# Minibinder design against an archaeal DUF424 protein

The target is a DUF424 domain-containing protein from unclassified archaea. Its binding site consists mainly of β-strands and neighbouring loops.

Target sequence: MHGLRRQVPHKNMIFSKTHKSGNELLLSACDSSLIGSKLTNGEGGVIEVSENFYGNTETTPEQLLILIRSATIVNLLGQETIKAAAENKICTPENIITIQGVPHAQIFRIF

Starting minibinder, 90 residues: MKKRRLFDIKYYDKDGGRIVLGIDVEKREDEDDEEFEKRVKHYEEILRAIEESYPPLSEEYDINDPESLLKLLKKFKKLIKELAKKRRKR

Predicted starting complex, target first:
């Protein structure tokens, strides 16, 4: 009975997680609907889209861009996640590969 | 945020899968365009040398384990930084 709040966001959200290791700050983000999925890499391997890696923190496109600007390594998975990044010139079509129909990009940022 | 995409580097995992890694070099605020282009060329030379080394960077990772991939990305970033520092010394 408590699903009545009009402000509840759209079901397919962006989840993200920040991983810190020394001077590196990795931002991983993916479409929330992908968590728990298994994707093939086209060569027979199966990739599980892990909550441990991509997180479970709801992230708006605006928040995602702020997190990306702070990161030194960026890993993005999913249509909505890639759309948000591409519309703001974080990635380009040349960066984007497809894993079982799911777009994916990995970016190192060198300053 | 001005950046230059240098190239995609390809890795092969233990199952023969391929990963494409984009590398961005970002212009600094204290850097003019000529300085930026020189630094971009410097990194381009480093990255081509790494690409020509072939697969020592691709060994022993498991694309089905996200922590293995994170370890690979950290190792690769460290290698780029180390090579850039050595080549930047006068």
């Amino acid at each position: 009975m408590h699903g009545l709040r009009r402000q509840v966001p759209h079901k397919n959200m962006i989840f993200s997680k920040t991983h810190k290791s020394g001077n590196e700050l990795l931002l991983s983000a993916c479409d929330s609907s992908l968590i728990g999925s298994k994707l093939t890499n086209g060569e027979g391997g199966v990739i599980e889209v892990s909550e441990n890696f991509y997180g479970n923190t709801e992230t708006t496109p605006e928040q995602l861009l702020i997190l990306i600007r702070s990161a030194t390594i960026v890993n993005l998975l999913g249509q909505e996640t890639i759309k948000a990044a591409a519309e703001n010139k974080i990635c380009t079509p040349e960066n984007i590969i497809t894993i079982q129909g799911v777009p994916h990009a990995q970016i190192f940022r060198i300053f | 945020m001005k950046k230059r995409r240098l190239f995609d580097i390809k890795y092969y995992d233990k199952d023969g899968g391929r990963i494409v890694l984009g590398i961005d070099v970002e212009k600094r605020e204290d850097e003019d365009d000529e300085e930026f282009e020189k630094r971009v060329k410097h990194y381009e030379e480093i990255l081509r040398a790494i690409e020509e080394s072939y697969p020592p960077l691709s060994e022993e990772y498991d694309i089905n384990d996200p922590e293995s991939l994170l370890k690979l990305l950290k190792k690769f970033k460290k290698l780029i930084k180390e090579l850039a520092k050595k080549r930047r010394k006068r």

All structures and binding outcomes here are computed predictions, not measurements.

Initially, the binder's strand 3 pairs with the backbone of target Q106, F108 and I110, while its helix 3 lies against target F53, I73 and F108. Each trial edits the running best, and edits carry forward only where stated.

## Strand 3 and its surroundings

Trial 1 makes three edits: D to N at position 13, L to V at position 21 and R to M at position 39. On a quick pass, they seem to hurt predicted binding. Beforehand, binder D13 hydrogen-bonds to target N41, binder L21 rests on target Q106 and F108, and binder R39 grazes target I110 and F111. The variant has no reliable placement, so the cause is unresolved.

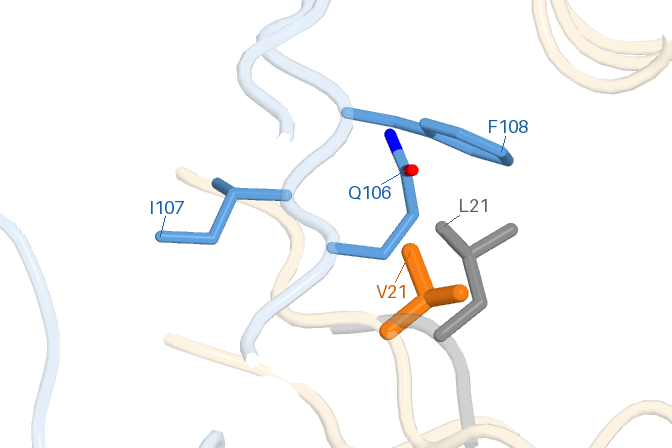
L to V at position 21 beside target Q106, I107 and F108, with the old side chain gray, the new one orange and target residues blue. Only one of the repeated predictions is pictured each time, with dashes for its possible hydrogen bonds; the text counts only contacts that most of the models share.

In trial 2, L to E at position 21, E to D at position 26 and F to Y at position 76 likely lose to the running best on predicted binding. Binder L21 and F76 originally touch target F108, and binder E26 forms a salt bridge with target R109. No dependable complex emerges. Added polarity may suit the aromatic ring poorly, or the shorter aspartate may miss the arginine.

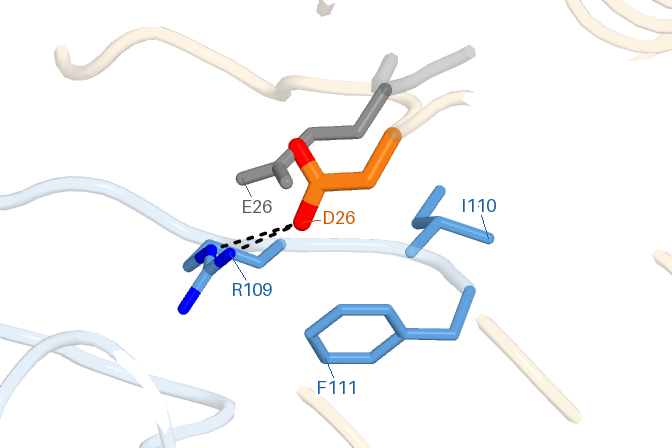
E to D at position 26, with target R109, I110 and F111.

Trial 3 pairs L to A at position 21 with K to L at position 74. I'd call this a big predicted winner, and both edits carry forward. Binder A21 still meets target Q106 and F108, so a methyl group appears sufficient. Binder position 74 trades a hydrogen bond to target S21 for packing against target S21 and E24, and binder Y61 gains target I47 and E48. The pair may seat the binder better, though neither edit is isolated.

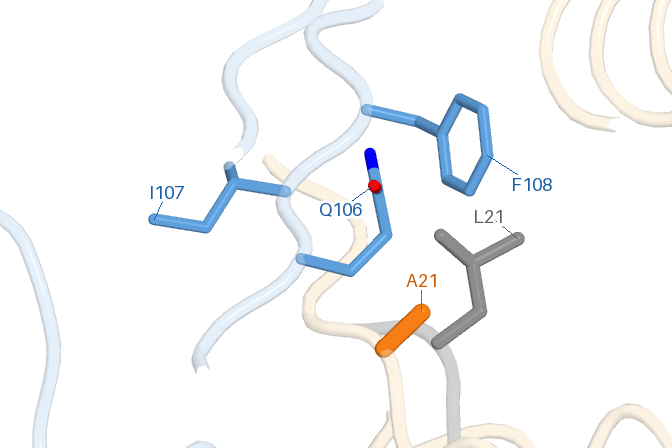
L to A at position 21, with target Q106, I107 and F108.

## Helix 3 and the loop after strand 1

In trial 4, as a result of D to E at position 8 and L to E at position 74, predicted affinity decreases sharply. Previously, binder D8 contacts target E94 and N95, and binder L74 lies against target S21 and E24. The variant cannot be placed with confidence. Repulsion between binder E74 and target E24 is one plausible cause.

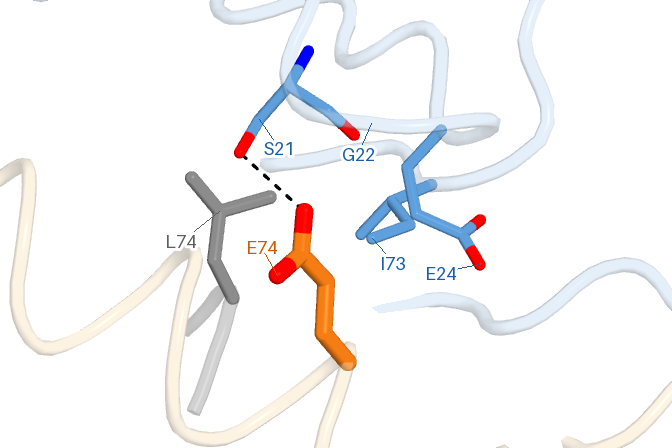
L to E at position 74, with target S21, E24 and I73.

Trial 5's binder, with L to I at position 70, is predicted to be a much weaker hit than the running best. Leucine touches target H19, L26 and F53, whereas isoleucine loses target L26. Binder Y61 also lets go of target I47 and E48. The two side chains are the same size, which suggests shape matters: isoleucine branches next to the backbone and may fit this helix position poorly.

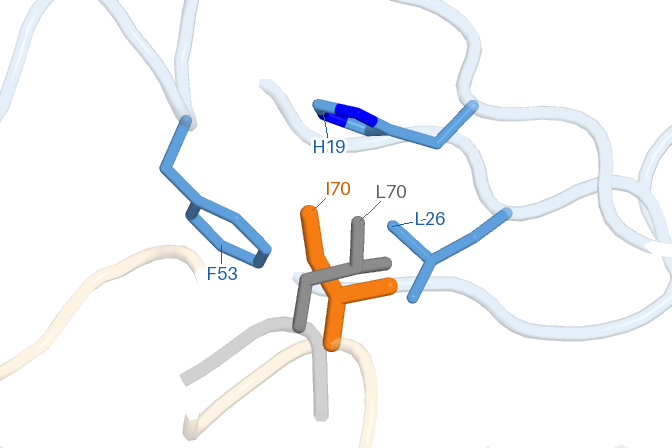
L to I at position 70, with target H19, L26 and F53.

## Around the target's C-terminal strand

A quick pass on trial 6, D to G at position 15 and V to L at position 25, suggests weaker predicted binding. Binder position 15 stays marginal near target E43, while binder L25 turns a glancing touch on target I110 into packing. Hydrogen bonds from binder D8 to target N95 and binder Y61 to target E48 disappear, perhaps outweighing that gain.

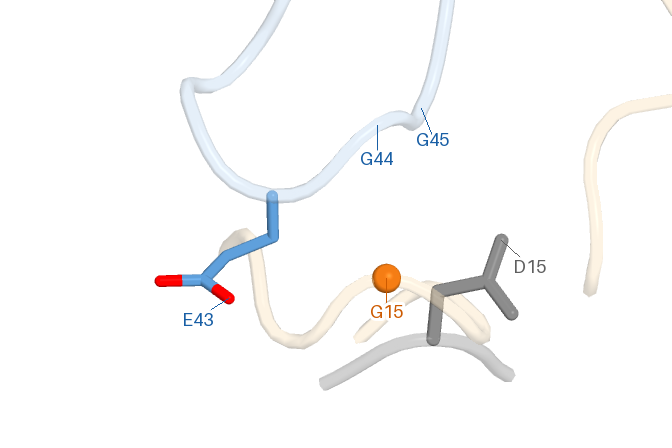
D to G at position 15, with target E43, G44 and G45.

Against the running best, trial 7's I to F at position 23 and R to H at position 28 likely lose heavily on predicted binding. Binder F23 keeps target F108 and adds target I110. Binder H28 still touches target F111 but lacks arginine's hydrogen bond to its backbone. That loss, or crowding by the phenylalanine, could be responsible.

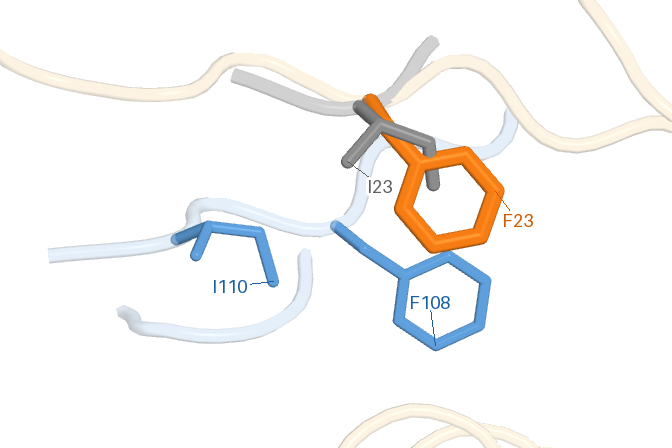
I to F at position 23, with target F108 and I110.

Trial 8 combines R to N at position 5, R to K at position 28 and K to R at position 77. I'd call it a predicted loser. Binder N5 touches target E94 but gives up hydrogen bonds to target I90 and N95. Binder K28 loses the bond to target F111. Binder R77 keeps the salt bridge to target E24 but drops the bond to target T72. Even edits that preserve charge can shed hydrogen bonds, which may explain the decline.

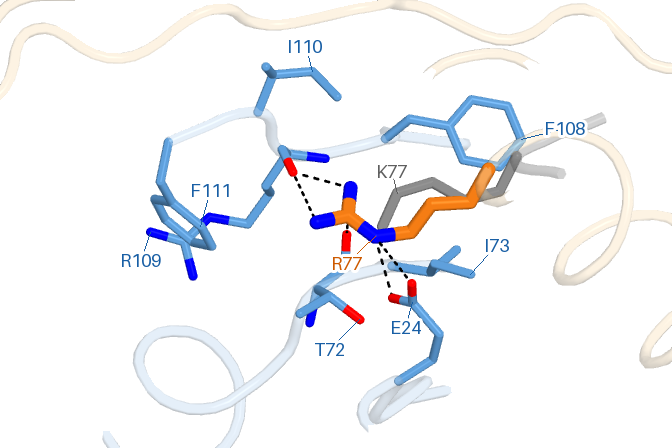
K to R at position 77, with target E24, T72, I73, F108 and R109.

Trial 9 introduces A to P at position 21, V to I at position 25, L to N at position 69 and L to Y at position 73. As a result, predicted affinity falls steeply. The binder shifts: its P21 loses target Q106, and its I25 settles against target I110. Both replaced leucines had covered target F53. Now binder N69 hydrogen-bonds to target N75 and Q106, and binder Y73 moves toward target E24, I73 and F108. Lost hydrophobic packing and a proline within a strand are both plausible costs.

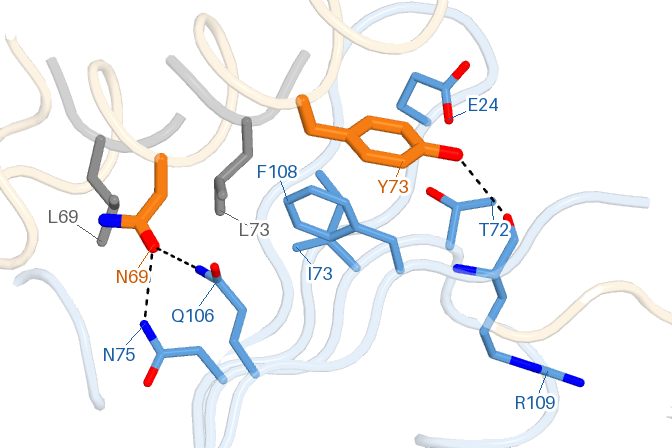
L to Y at position 73 and L to N at position 69, with target E24, I73, N75, Q106 and F108, the old binder laid onto the new pose.

Trial 10's binder, with G to Y at position 22, R to K at position 39 and Y to R at position 43, is a far weaker predicted hit. Before the edits, binder G22 pairs with the backbone of target Q106 and F108, binder Y43 leans on target I110, and binder R39 is peripheral. No credible bound arrangement results. Tyrosine may obstruct strand pairing, although losing the ring at position 43 could also matter.

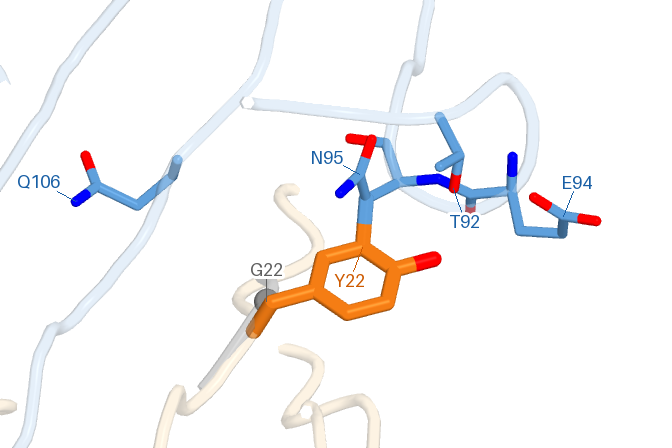
G to Y at position 22, with target T92, E94, N95 and Q106.

On a quick pass, trial 11's G to S at position 22 seems to help predicted binding, and it carries forward. Serine keeps the backbone pairing and adds packing and a hydrogen bond with target N95. Binder F7 takes over from binder D8 against target E94 and N95. A small hydroxyl side chain apparently fits here and finds a polar partner.

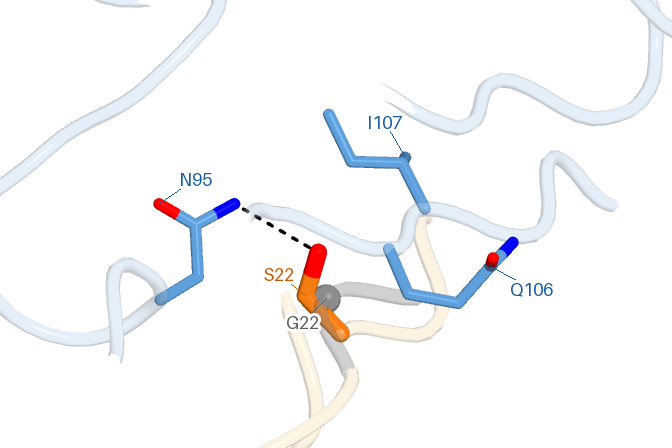
G to S at position 22, with target N95, Q106 and I107.

## Helix 3 and the entry to strand 3

Against the running best, trial 12's L to I at position 70 likely loses by a wide margin on predicted binding. This time, contacts with target H19 and F53 give way to one with target L26. The contacts differ from trial 5 but the outcome repeats, supporting a preference for leucine's shape.

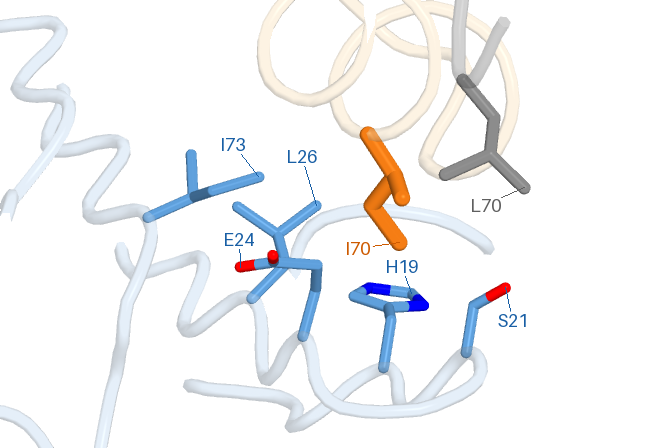
L to I at position 70, with target H19, S21, L26 and I73, the old binder laid onto the new pose.

Trial 13 makes D to G at position 15, G to I at position 17 and I to M at position 19. I'd call it a predicted winner, and all three carry forward. Binder G15 gains a backbone hydrogen bond with target G45. Binder position 17, previously without a lasting contact, reaches target N41, G45, I47 and I99. Binder M19 meets target I47, I97 and I99, where isoleucine only skimmed I97. Covering this hydrophobic patch probably helps, though the credit cannot be divided.

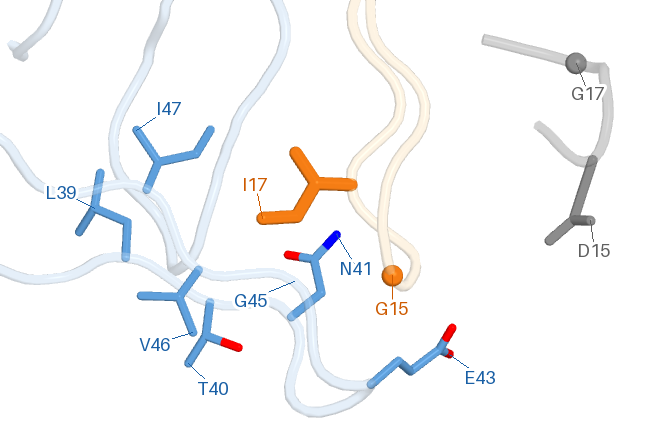
G to I at position 17 and D to G at position 15, with target N41, E43, G45 and I47, the old binder laid onto the new pose.

## Along strand 3 and the outer loops

As a result of R to E at position 18 in trial 14, predicted affinity decreases greatly. Either side chain only brushes target I97, so local contacts do not explain this. Elsewhere, binder F7 loses target E94 and N95, hinting at an indirect effect of the charge reversal.

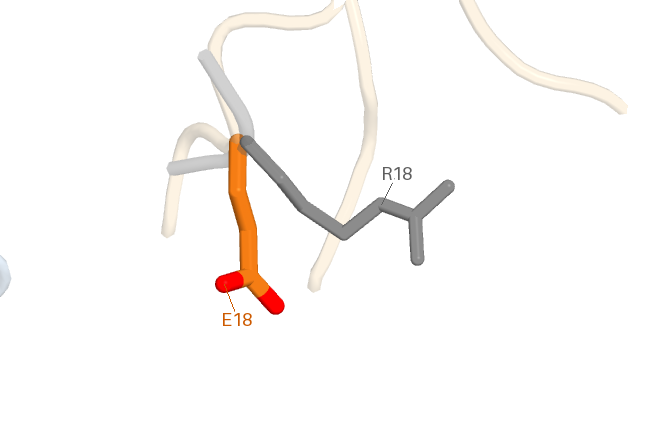
R to E at position 18, with no target residue close enough to draw.

Trial 15's binder, with I to L at position 23, is a comparable predicted hit to the running best, which stays unchanged. Leucine retains target F108 and adds target I110, an extra contact with no evident benefit.

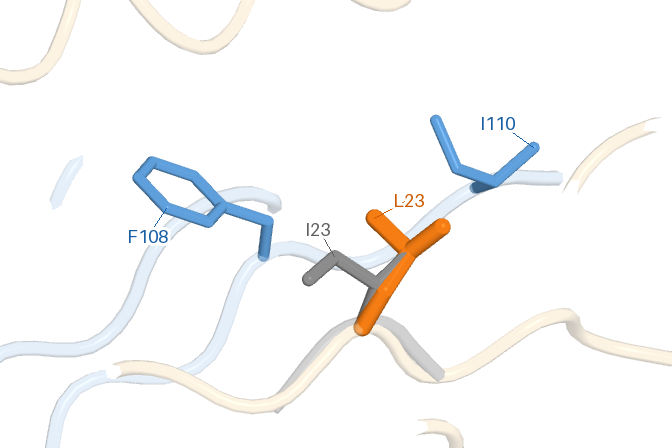
I to L at position 23, with target F108 and I110.

Trial 16 brings D to N at position 8, R to K at position 18, V to I at position 20 and N to S at position 64. On a quick pass, they seem to help predicted binding, and all are kept. Binder I20 stays on target I97, while binder K18 retains a positive charge without a stable contact. Binder N8 and S64 newly graze target E94 and V46, respectively, and binder P66 gains target S50. These small changes do not clearly explain the improvement.

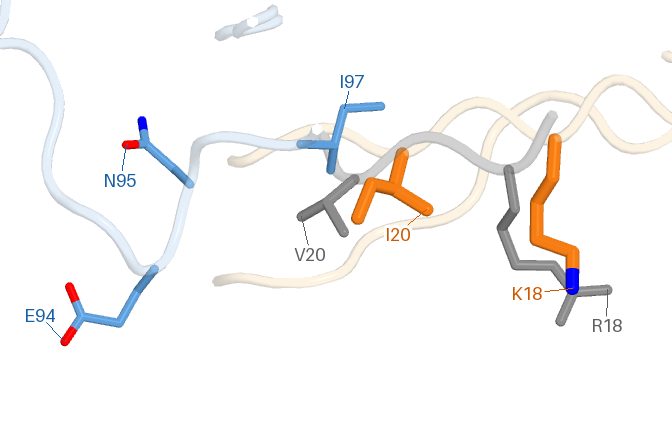
V to I at position 20 and R to K at position 18, with target E94, N95 and I97.

## The whole interface

The overall best design carries the edits of trials 3, 11, 13 and 16. It is predicted to bind far better than the start, with a confidently modelled interface.

Final sequence: MKKRRLFNIKYYDKGGIKMIASIDVEKREDEDDEEFEKRVKHYEEILRAIEESYPPLSEEYDISDPESLLKLLLKFKKLIKELAKKRRKR

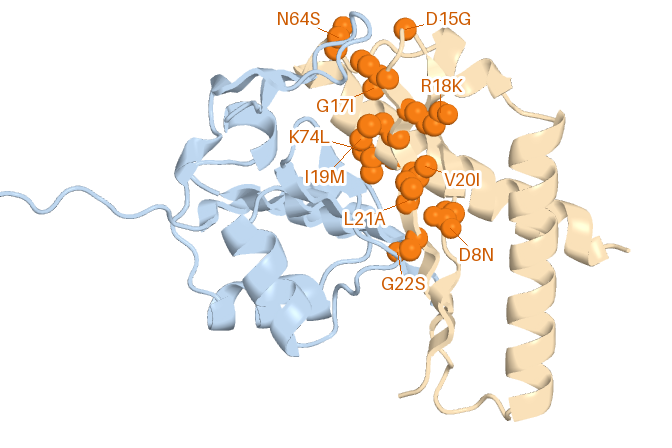
The final complex, with the target pale blue, the binder pale orange and side chains that differ from the start as orange spheres.

The predictions favor a binder strand whose positions 22, 24 and 26 pair with the backbone of target Q106, F108 and I110, with small side chains at binder A21 and S22. Before this segment, hydrophobic binder I17, M19 and I20 cover target I47, I99 and I97. At its far end, binder E26 meets target R109, and binder R28 bonds to the backbone of target F111.

On helix 3, they favor leucines at positions 69, 70 and 73 around target F53, another at 74 beside target S21 and E24, and lysine at 77 for a salt bridge and backbone hydrogen bonds.

They most clearly disfavor isoleucine at binder position 70 and glutamate at 18. With less certainty, because those edits come in groups, they also argue against proline or glutamate at 21, aromatic bulk at 22, 23 or 73, asparagine at 69 and glutamate at 74.